# Nanobody replacements against UPF0434 protein PYK22_02866

The target is the bacterial UPF0434 protein PYK22_02866, or possibly one domain of it.

Target sequence: MAISKELLEILVCPLCKTKVELKPDGSGLKCAQCKRVYPIRDDIPVMLIDEAQIEDDQPQVSSGTAS

Starting nanobody (VHH): QVKLEESGGGLVQAGRSLRLSCAASEHESENYVDGWFRQAPGKERESVAVINYDGDRTSYADSVKGRFTISRDNAKKTLYLQMNSLKPEDTAVYYCAAADLGRRSPWSWGQGTQVTVSS

Computed backbone of the complex, before any changes:
Amino acid sequence: MAISKELLEILVCPLCKTKVELKPDGSGLKCAQCKRVYPIRDDIPVMLIDEAQIEDDQPQVSSGTAS
Amino acid sequence: QVKLEESGGGLVQAGRSLRLSCAASEHESENYVDGWFRQAPGKERESVAVINYDGDRTSYADSVKGRFTISRDNAKKTLYLQMNSLKPEDTAVYYCAAADLGRRSPWSWGQGTQVTVSS
Repeated sequence: MAISKELLEILVCPLCKTKVELKPDGSGLKCAQCKRVYPIRDDIPVMLIDEAQIEDDQPQVSSGTAS
Repeated sequence: QVKLEESGGGLVQAGRSLRLSCAASEHESENYVDGWFRQAPGKERESVAVINYDGDRTSYADSVKGRFTISRDNAKKTLYLQMNSLKPEDTAVYYCAAADLGRRSPWSWGQGTQVTVSS
């Protein structure tokens, strides 16, 4: 069973206390403030800072700078 | 492992009210969310209402908004669904469910309680 609309409406980032958004590919719930993505397991979001990965969703707008 | 037991179902006339209760044993985490779901004969199970652990955030399916109210009493480890202005289309088996958002636990489900609304 997918994450229900009702569940999504009550979820907030535990760090920023702002609403999280379901990623378009359904892989997790992302906080736009801290860029943390909270994983989803068996249609259940894991809303813990320790389980989240920081995911920079900024496109690479800088040209070719070496890493 | 949380165990869930629903009660309060029954036969009621349309326009009346009914209050469901769900006893949750071993509910030990503030990261739990709880909800009421229902399944009518021949239909898929649908979400009815969801509430966070603190009880200050709730959400409802459009079909029940303004008629149903979810609540919880953490001291009693009990989840409630107040169902007002019942309609025959609310007839279903109602399930309470809980999930621990801080663990890998899937939804835990009760066995369900029948609610039948006669016209």

The site combines a helical stretch of the target, Lys5 to Ile10, with nearby loops, chiefly Arg41 to Leu48. The starting binder meets the helix mainly through CDR2 and framework residues, and the loop through CDR3. Numbering is sequential along each chain and follows no antibody scheme.

All structures and binding changes here are computed, and none is measured. Each mutant is made from, and compared with, the best design so far.

## 1. E28L

E28L leaves predicted binding about the same and is not kept. Neither glutamate nor leucine at this CDR1 position holds a steady contact with the target, so the added hydrophobic surface has no apparent partner.

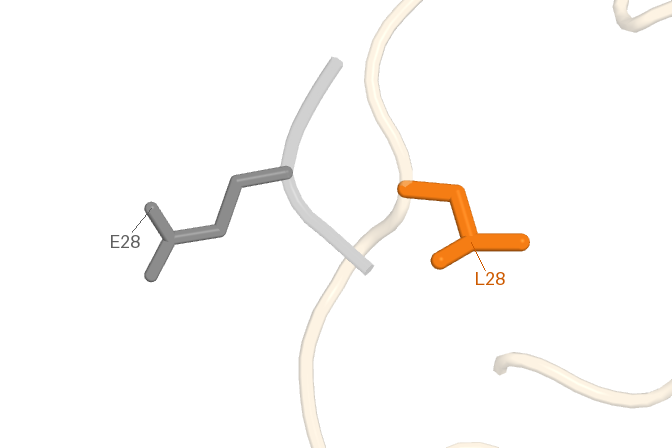
E28L, with the old binder laid onto the new pose and no target residue near enough to draw (in close-ups, old side chains are gray, new ones orange and target residues blue). Here and below, any dashes link polar atoms that lie close in one sampled model; some don't hold up in repeat predictions, and the text doesn't count them.

## 2. N52M+R57Y

For N52M+R57Y, the predicted effect is negative, and the pair is dropped. In CDR2, Asn52 grazes the target's Ile10, while Arg57 lies against Ile10 and Val12. The mutant cannot be placed reliably on the target, so its contacts are unknown and neither replacement can be singled out.

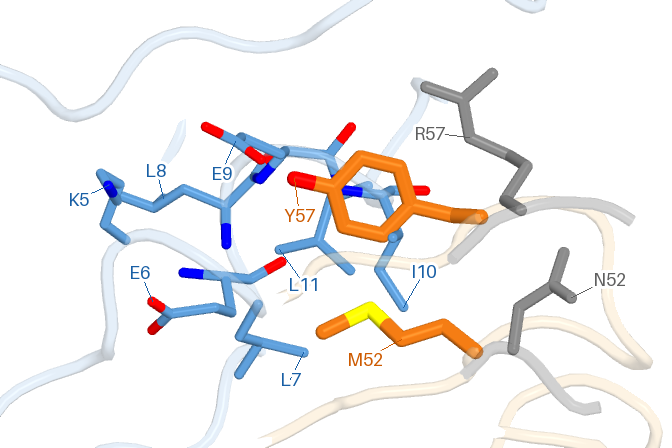
N52M+R57Y laid onto the earlier design's pose, beside target residues Lys5 to Leu11.

## 3. A99T+S105T

The CDR3 pair A99T+S105T has a neutral predicted effect and is set aside. Ala99 has no steady contact, and Thr99 only brushes the target's Ile44, as both serine and threonine do at position 105. Threonine may be too short to add useful packing.

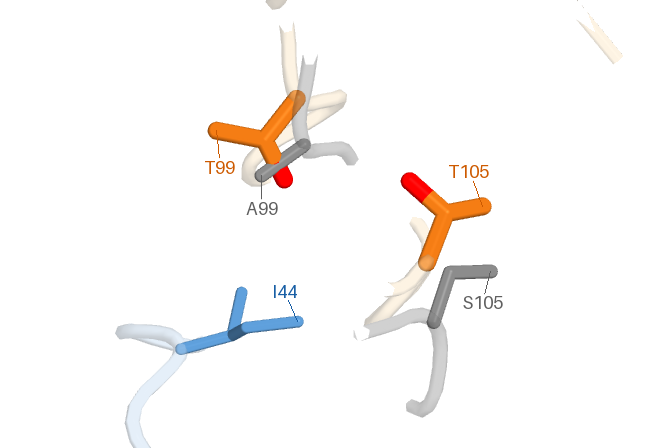
A99T+S105T near the target's Ile44.

## 4. A99L

A99L has a positive predicted effect and becomes the best design so far. Leucine reaches the target's Ile44 and Pro45, and covering these nonpolar side chains plausibly explains the gain. Other contacts shift too: the binder's Leu101 trades Pro45 for the target's Leu11, and its Val50 loses contact with the target's Leu7.

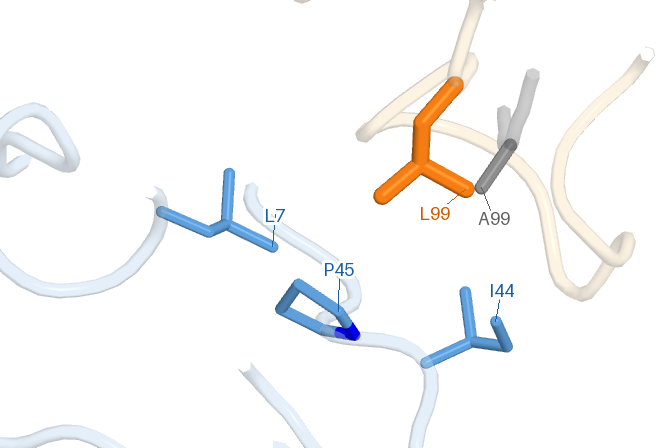
A99L with target residues Leu7, Ile44 and Pro45.

## 5. G102T

With G102T, predicted binding is essentially unchanged, so glycine stays. Threonine turns this CDR3 position's glancing contact with the target's Leu48 into packing, and the binder's Val50 regains Leu7. Extra contact alone evidently does not ensure a better prediction.

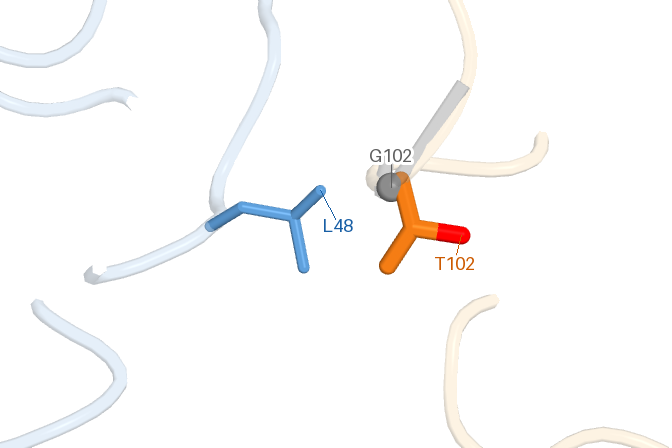
G102T beside the target's Leu48.

## 6. L99R+G102W

L99R+G102W is rejected, its predicted effect being negative. Arg99 gives up leucine's packing and only skims the target's Leu7, Asp43, Ile44 and Pro45. Trp102 makes little contact with Met47 and Leu48 despite its size. A charge beside a nonpolar patch could be costly, as could bulk in place of a flexible glycine, but the two are not separated.

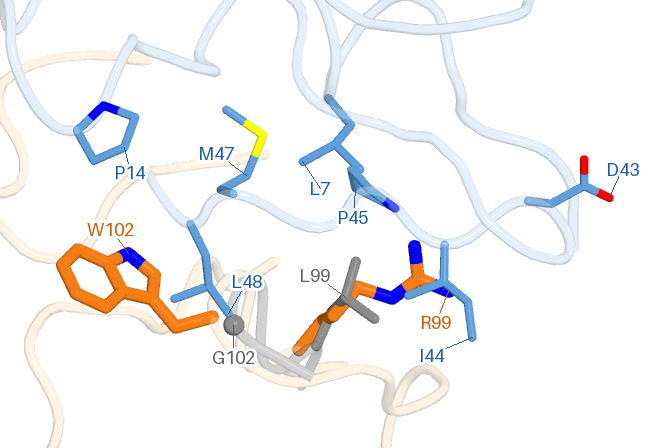
L99R+G102W with target residues including Leu7, Asp43 to Pro45, Met47 and Leu48.

## 7. S105T

S105T alone makes no appreciable predicted difference and is not retained. Like serine, threonine only grazes the target's Ile44, so its extra methyl group seems to add little.

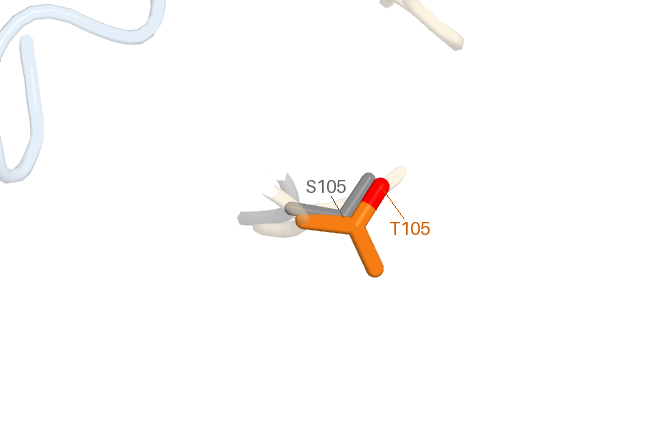
S105T, with no target residue near enough to draw.

## 8. Y53W+L99H

The predicted effect of Y53W+L99H is negative, and neither replacement is kept. Position 53 in CDR2 has no steady target contact with either ring. His99 still rests against the target's Ile44 and Pro45, so lost contacts do not explain the decline. A polar ring may suit this patch less well than leucine, though Trp53 could also contribute.

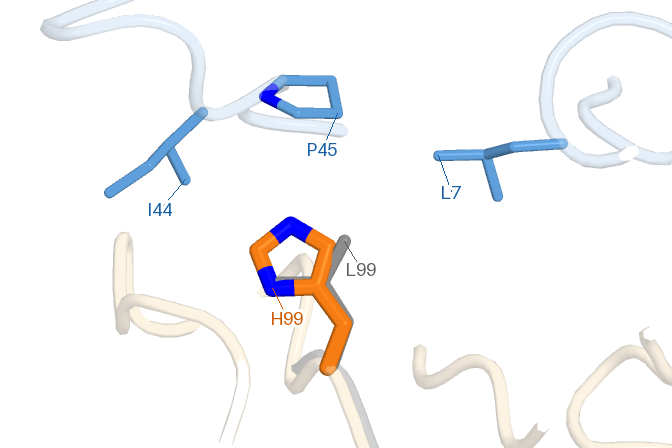
L99H with target residues Leu7, Ile44 and Pro45.

## 9. E28Y+T58I

E28Y+T58I gives a positive predicted effect, and both replacements join Leu99 in the best design so far. Position 28 still lacks a steady contact, and Ile58 in CDR2 touches the target's Ile10 as lightly as threonine does. The binder's Val50 regains Leu7, but that also happens in mutants that do not improve. The contacts leave the gain unexplained, and neither replacement can take sole credit.

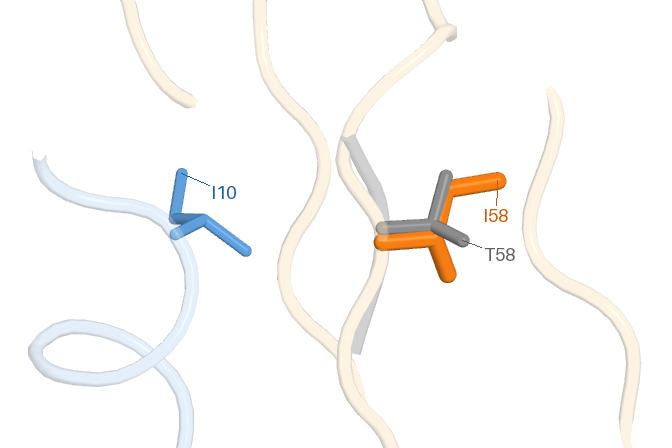
T58I near the target's Ile10.

## 10. D34N

For D34N, the predicted effect is positive, and it is carried forward. Neither side chain at this CDR1 position contacts the target steadily, and the binder's Trp107 loses its packing against the target's Leu7. The cause may be indirect: asparagine keeps aspartate's shape but removes a negative charge, which could help against a target with several acidic residues around the site.

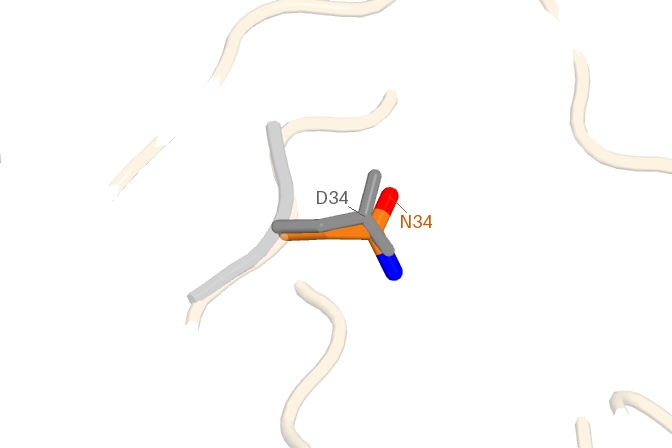
D34N, with no target residue close enough to appear.

## 11. L101V

L101V is neutral in the prediction, and leucine remains. In this comparison, Leu101 of CDR3 lies against the target's Leu11, Pro45 and Met47. The shorter valine keeps only Met47, along with the hydrogen bond between their backbones. That pairing probably matters more than the side chain's reach.

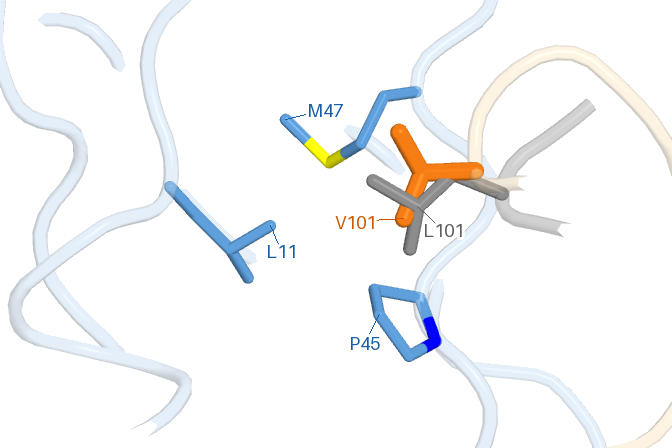
L101V with target residues Leu11, Pro45 and Met47.

## 12. Y28L+L99F

Y28L+L99F has a strongly negative predicted effect and is discarded. Position 28 remains without a steady contact, and Phe99 meets the target's Ile44 and Pro45 just as leucine does. A rigid ring may fit poorly here, which would agree with the His99 mutant. The contacts do not establish this, however, and losing Tyr28 may share the blame.

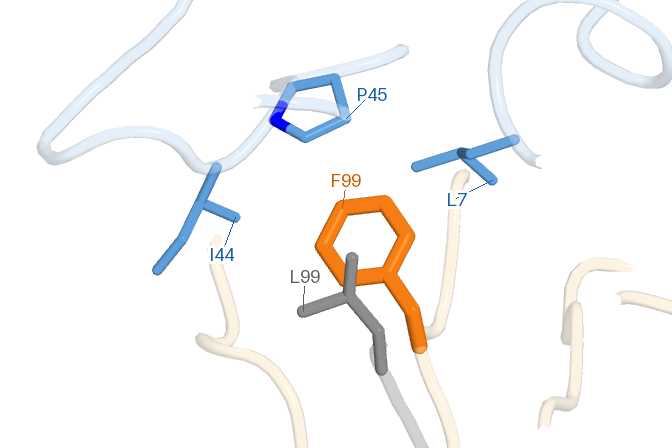
L99F with target residues Leu7, Ile44 and Pro45.

## 13. R104Y

With R104Y, the predicted effect is positive, making this the best design so far. Arg104 in CDR3 forms a salt bridge with the target's Glu51 but also presses against the like-charged Arg41. Tyrosine gives up the salt bridge, lies against Arg41, Ile44 and Val46, and hydrogen bonds to Asp42, while the binder's Leu99 loses Ile44. Relief of repulsion and broader packing likely outweigh the losses, since a neutral ring with a hydroxyl suits this partly polar, partly nonpolar surface.

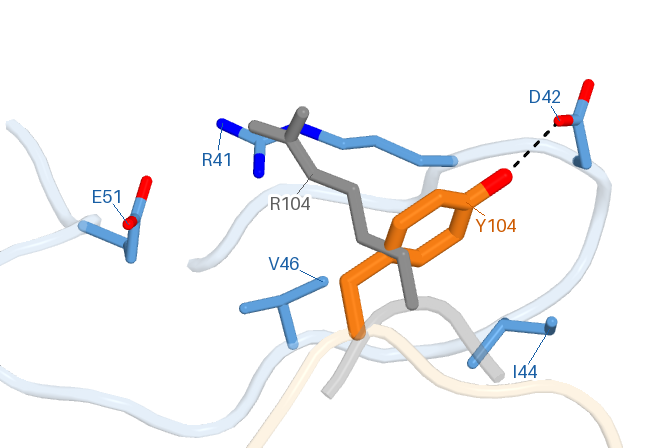
R104Y with target residues Arg41, Asp42, Ile44, Val46 and Glu51.

## 14. V33M+S59R

The predicted effect of V33M+S59R is strongly negative, so the pair is dropped. Val33 in CDR1 sits against the target's Ile10, while Ser59 in CDR2 lies against Glu6 and Glu9 and hydrogen bonds to Glu9. No dependable binding arrangement emerges for the mutant. Although arginine complements glutamate in charge, either longer side chain might crowd the helix.

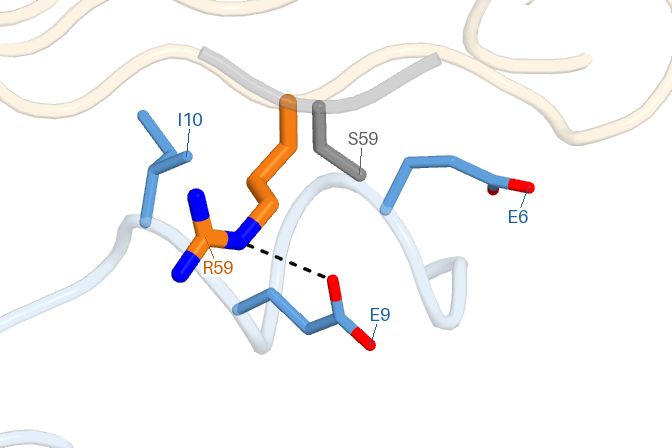
S59R with target residues Glu6, Glu9 and Ile10.

## 15. R57Y+S105Q

R57Y+S105Q is strongly negative in its predicted effect and is not kept. Tyr57 preserves packing against the target's Ile10 and Val12 but loses arginine's hydrogen bonds to the backbone of Glu9 and Ile10. Gln105, like serine, only brushes Ile44. The lost bonds are the likelier cause, consistent with the earlier Tyr57 mutant, although R57Y is never tested alone.

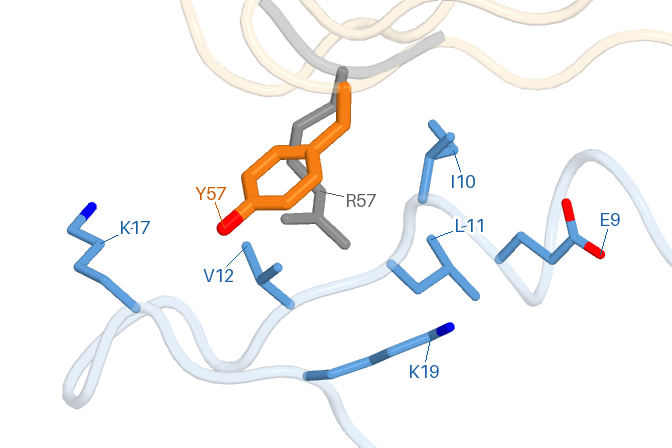
R57Y with target residues Glu9 to Val12, Lys17 and Lys19.

## 16. G102Y

G102Y yields a negative predicted effect, and glycine is retained. Tyrosine settles against the target's Leu48, and the binder's Pro106 and Trp107 gain contact with Ile44 and Leu7, respectively. However, the binder's Tyr104 loses both its hydrogen bond to Asp42 and its packing against Ile44. With threonine tolerated earlier, this suggests that a large ring at position 102 shifts CDR3 at the expense of more useful contacts.

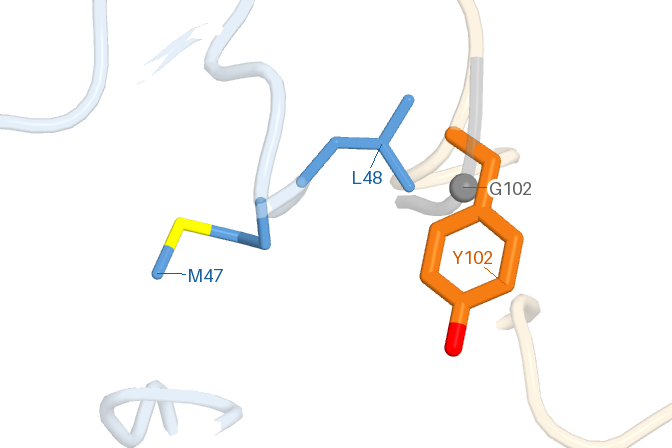
G102Y beside the target's Met47 and Leu48.

## The resulting design

The best design overall carries E28Y+D34N+T58I+A99L+R104Y. Its predicted binding is far better than that of the starting nanobody, and the modelled interface is moderately confident.

Final sequence: QVKLEESGGGLVQAGRSLRLSCAASEHYSENYVNGWFRQAPGKERESVAVINYDGDRISYADSVKGRFTISRDNAKKTLYLQMNSLKPEDTAVYYCAALDLGRYSPWSWGQGTQVTVSS

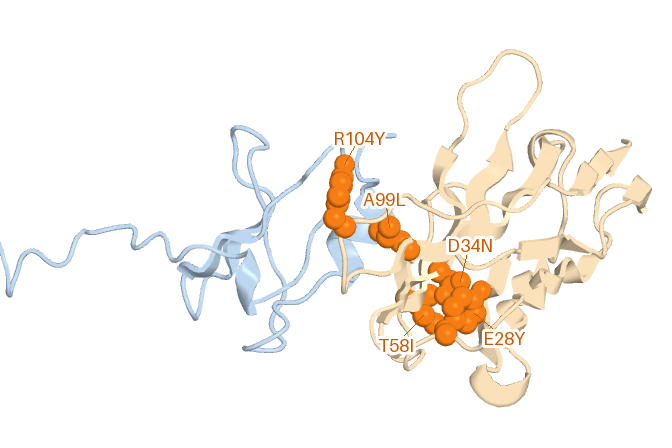
The whole final complex, with the target pale blue, the binder pale orange and side chains that differ from the start as orange spheres.

## What this target wants from a binder

At the target's helix, the predictions favor keeping the starting contacts. The binder's Val33 and Val50 supply compact nonpolar packing around Ile10, and Arg57 hydrogen bonds to the backbone of Glu9 and Ile10. The small, polar Ser47 and Ser59 bond to Glu6 and Glu9, and Asp62 pairs with Lys5. Framework residues Phe37, Arg45 and Trp109 cover the target's Met1.

At the target's loop, they favor leucine at binder position 99 against Pro45, leucine or valine at 101 with its backbone bonded to Met47, and tyrosine at 104 beside Arg41 and Asp42. Asn34 and the Tyr28 and Ile58 pair are also favored, for reasons the contacts do not reveal.

The predictions disfavor a positive charge beside the target's Arg41 and a large ring at binder position 102. On the weaker evidence of paired replacements, they also argue against replacing Arg57, lengthening residues 33 and 59 together, or putting a ring or a charge at position 99.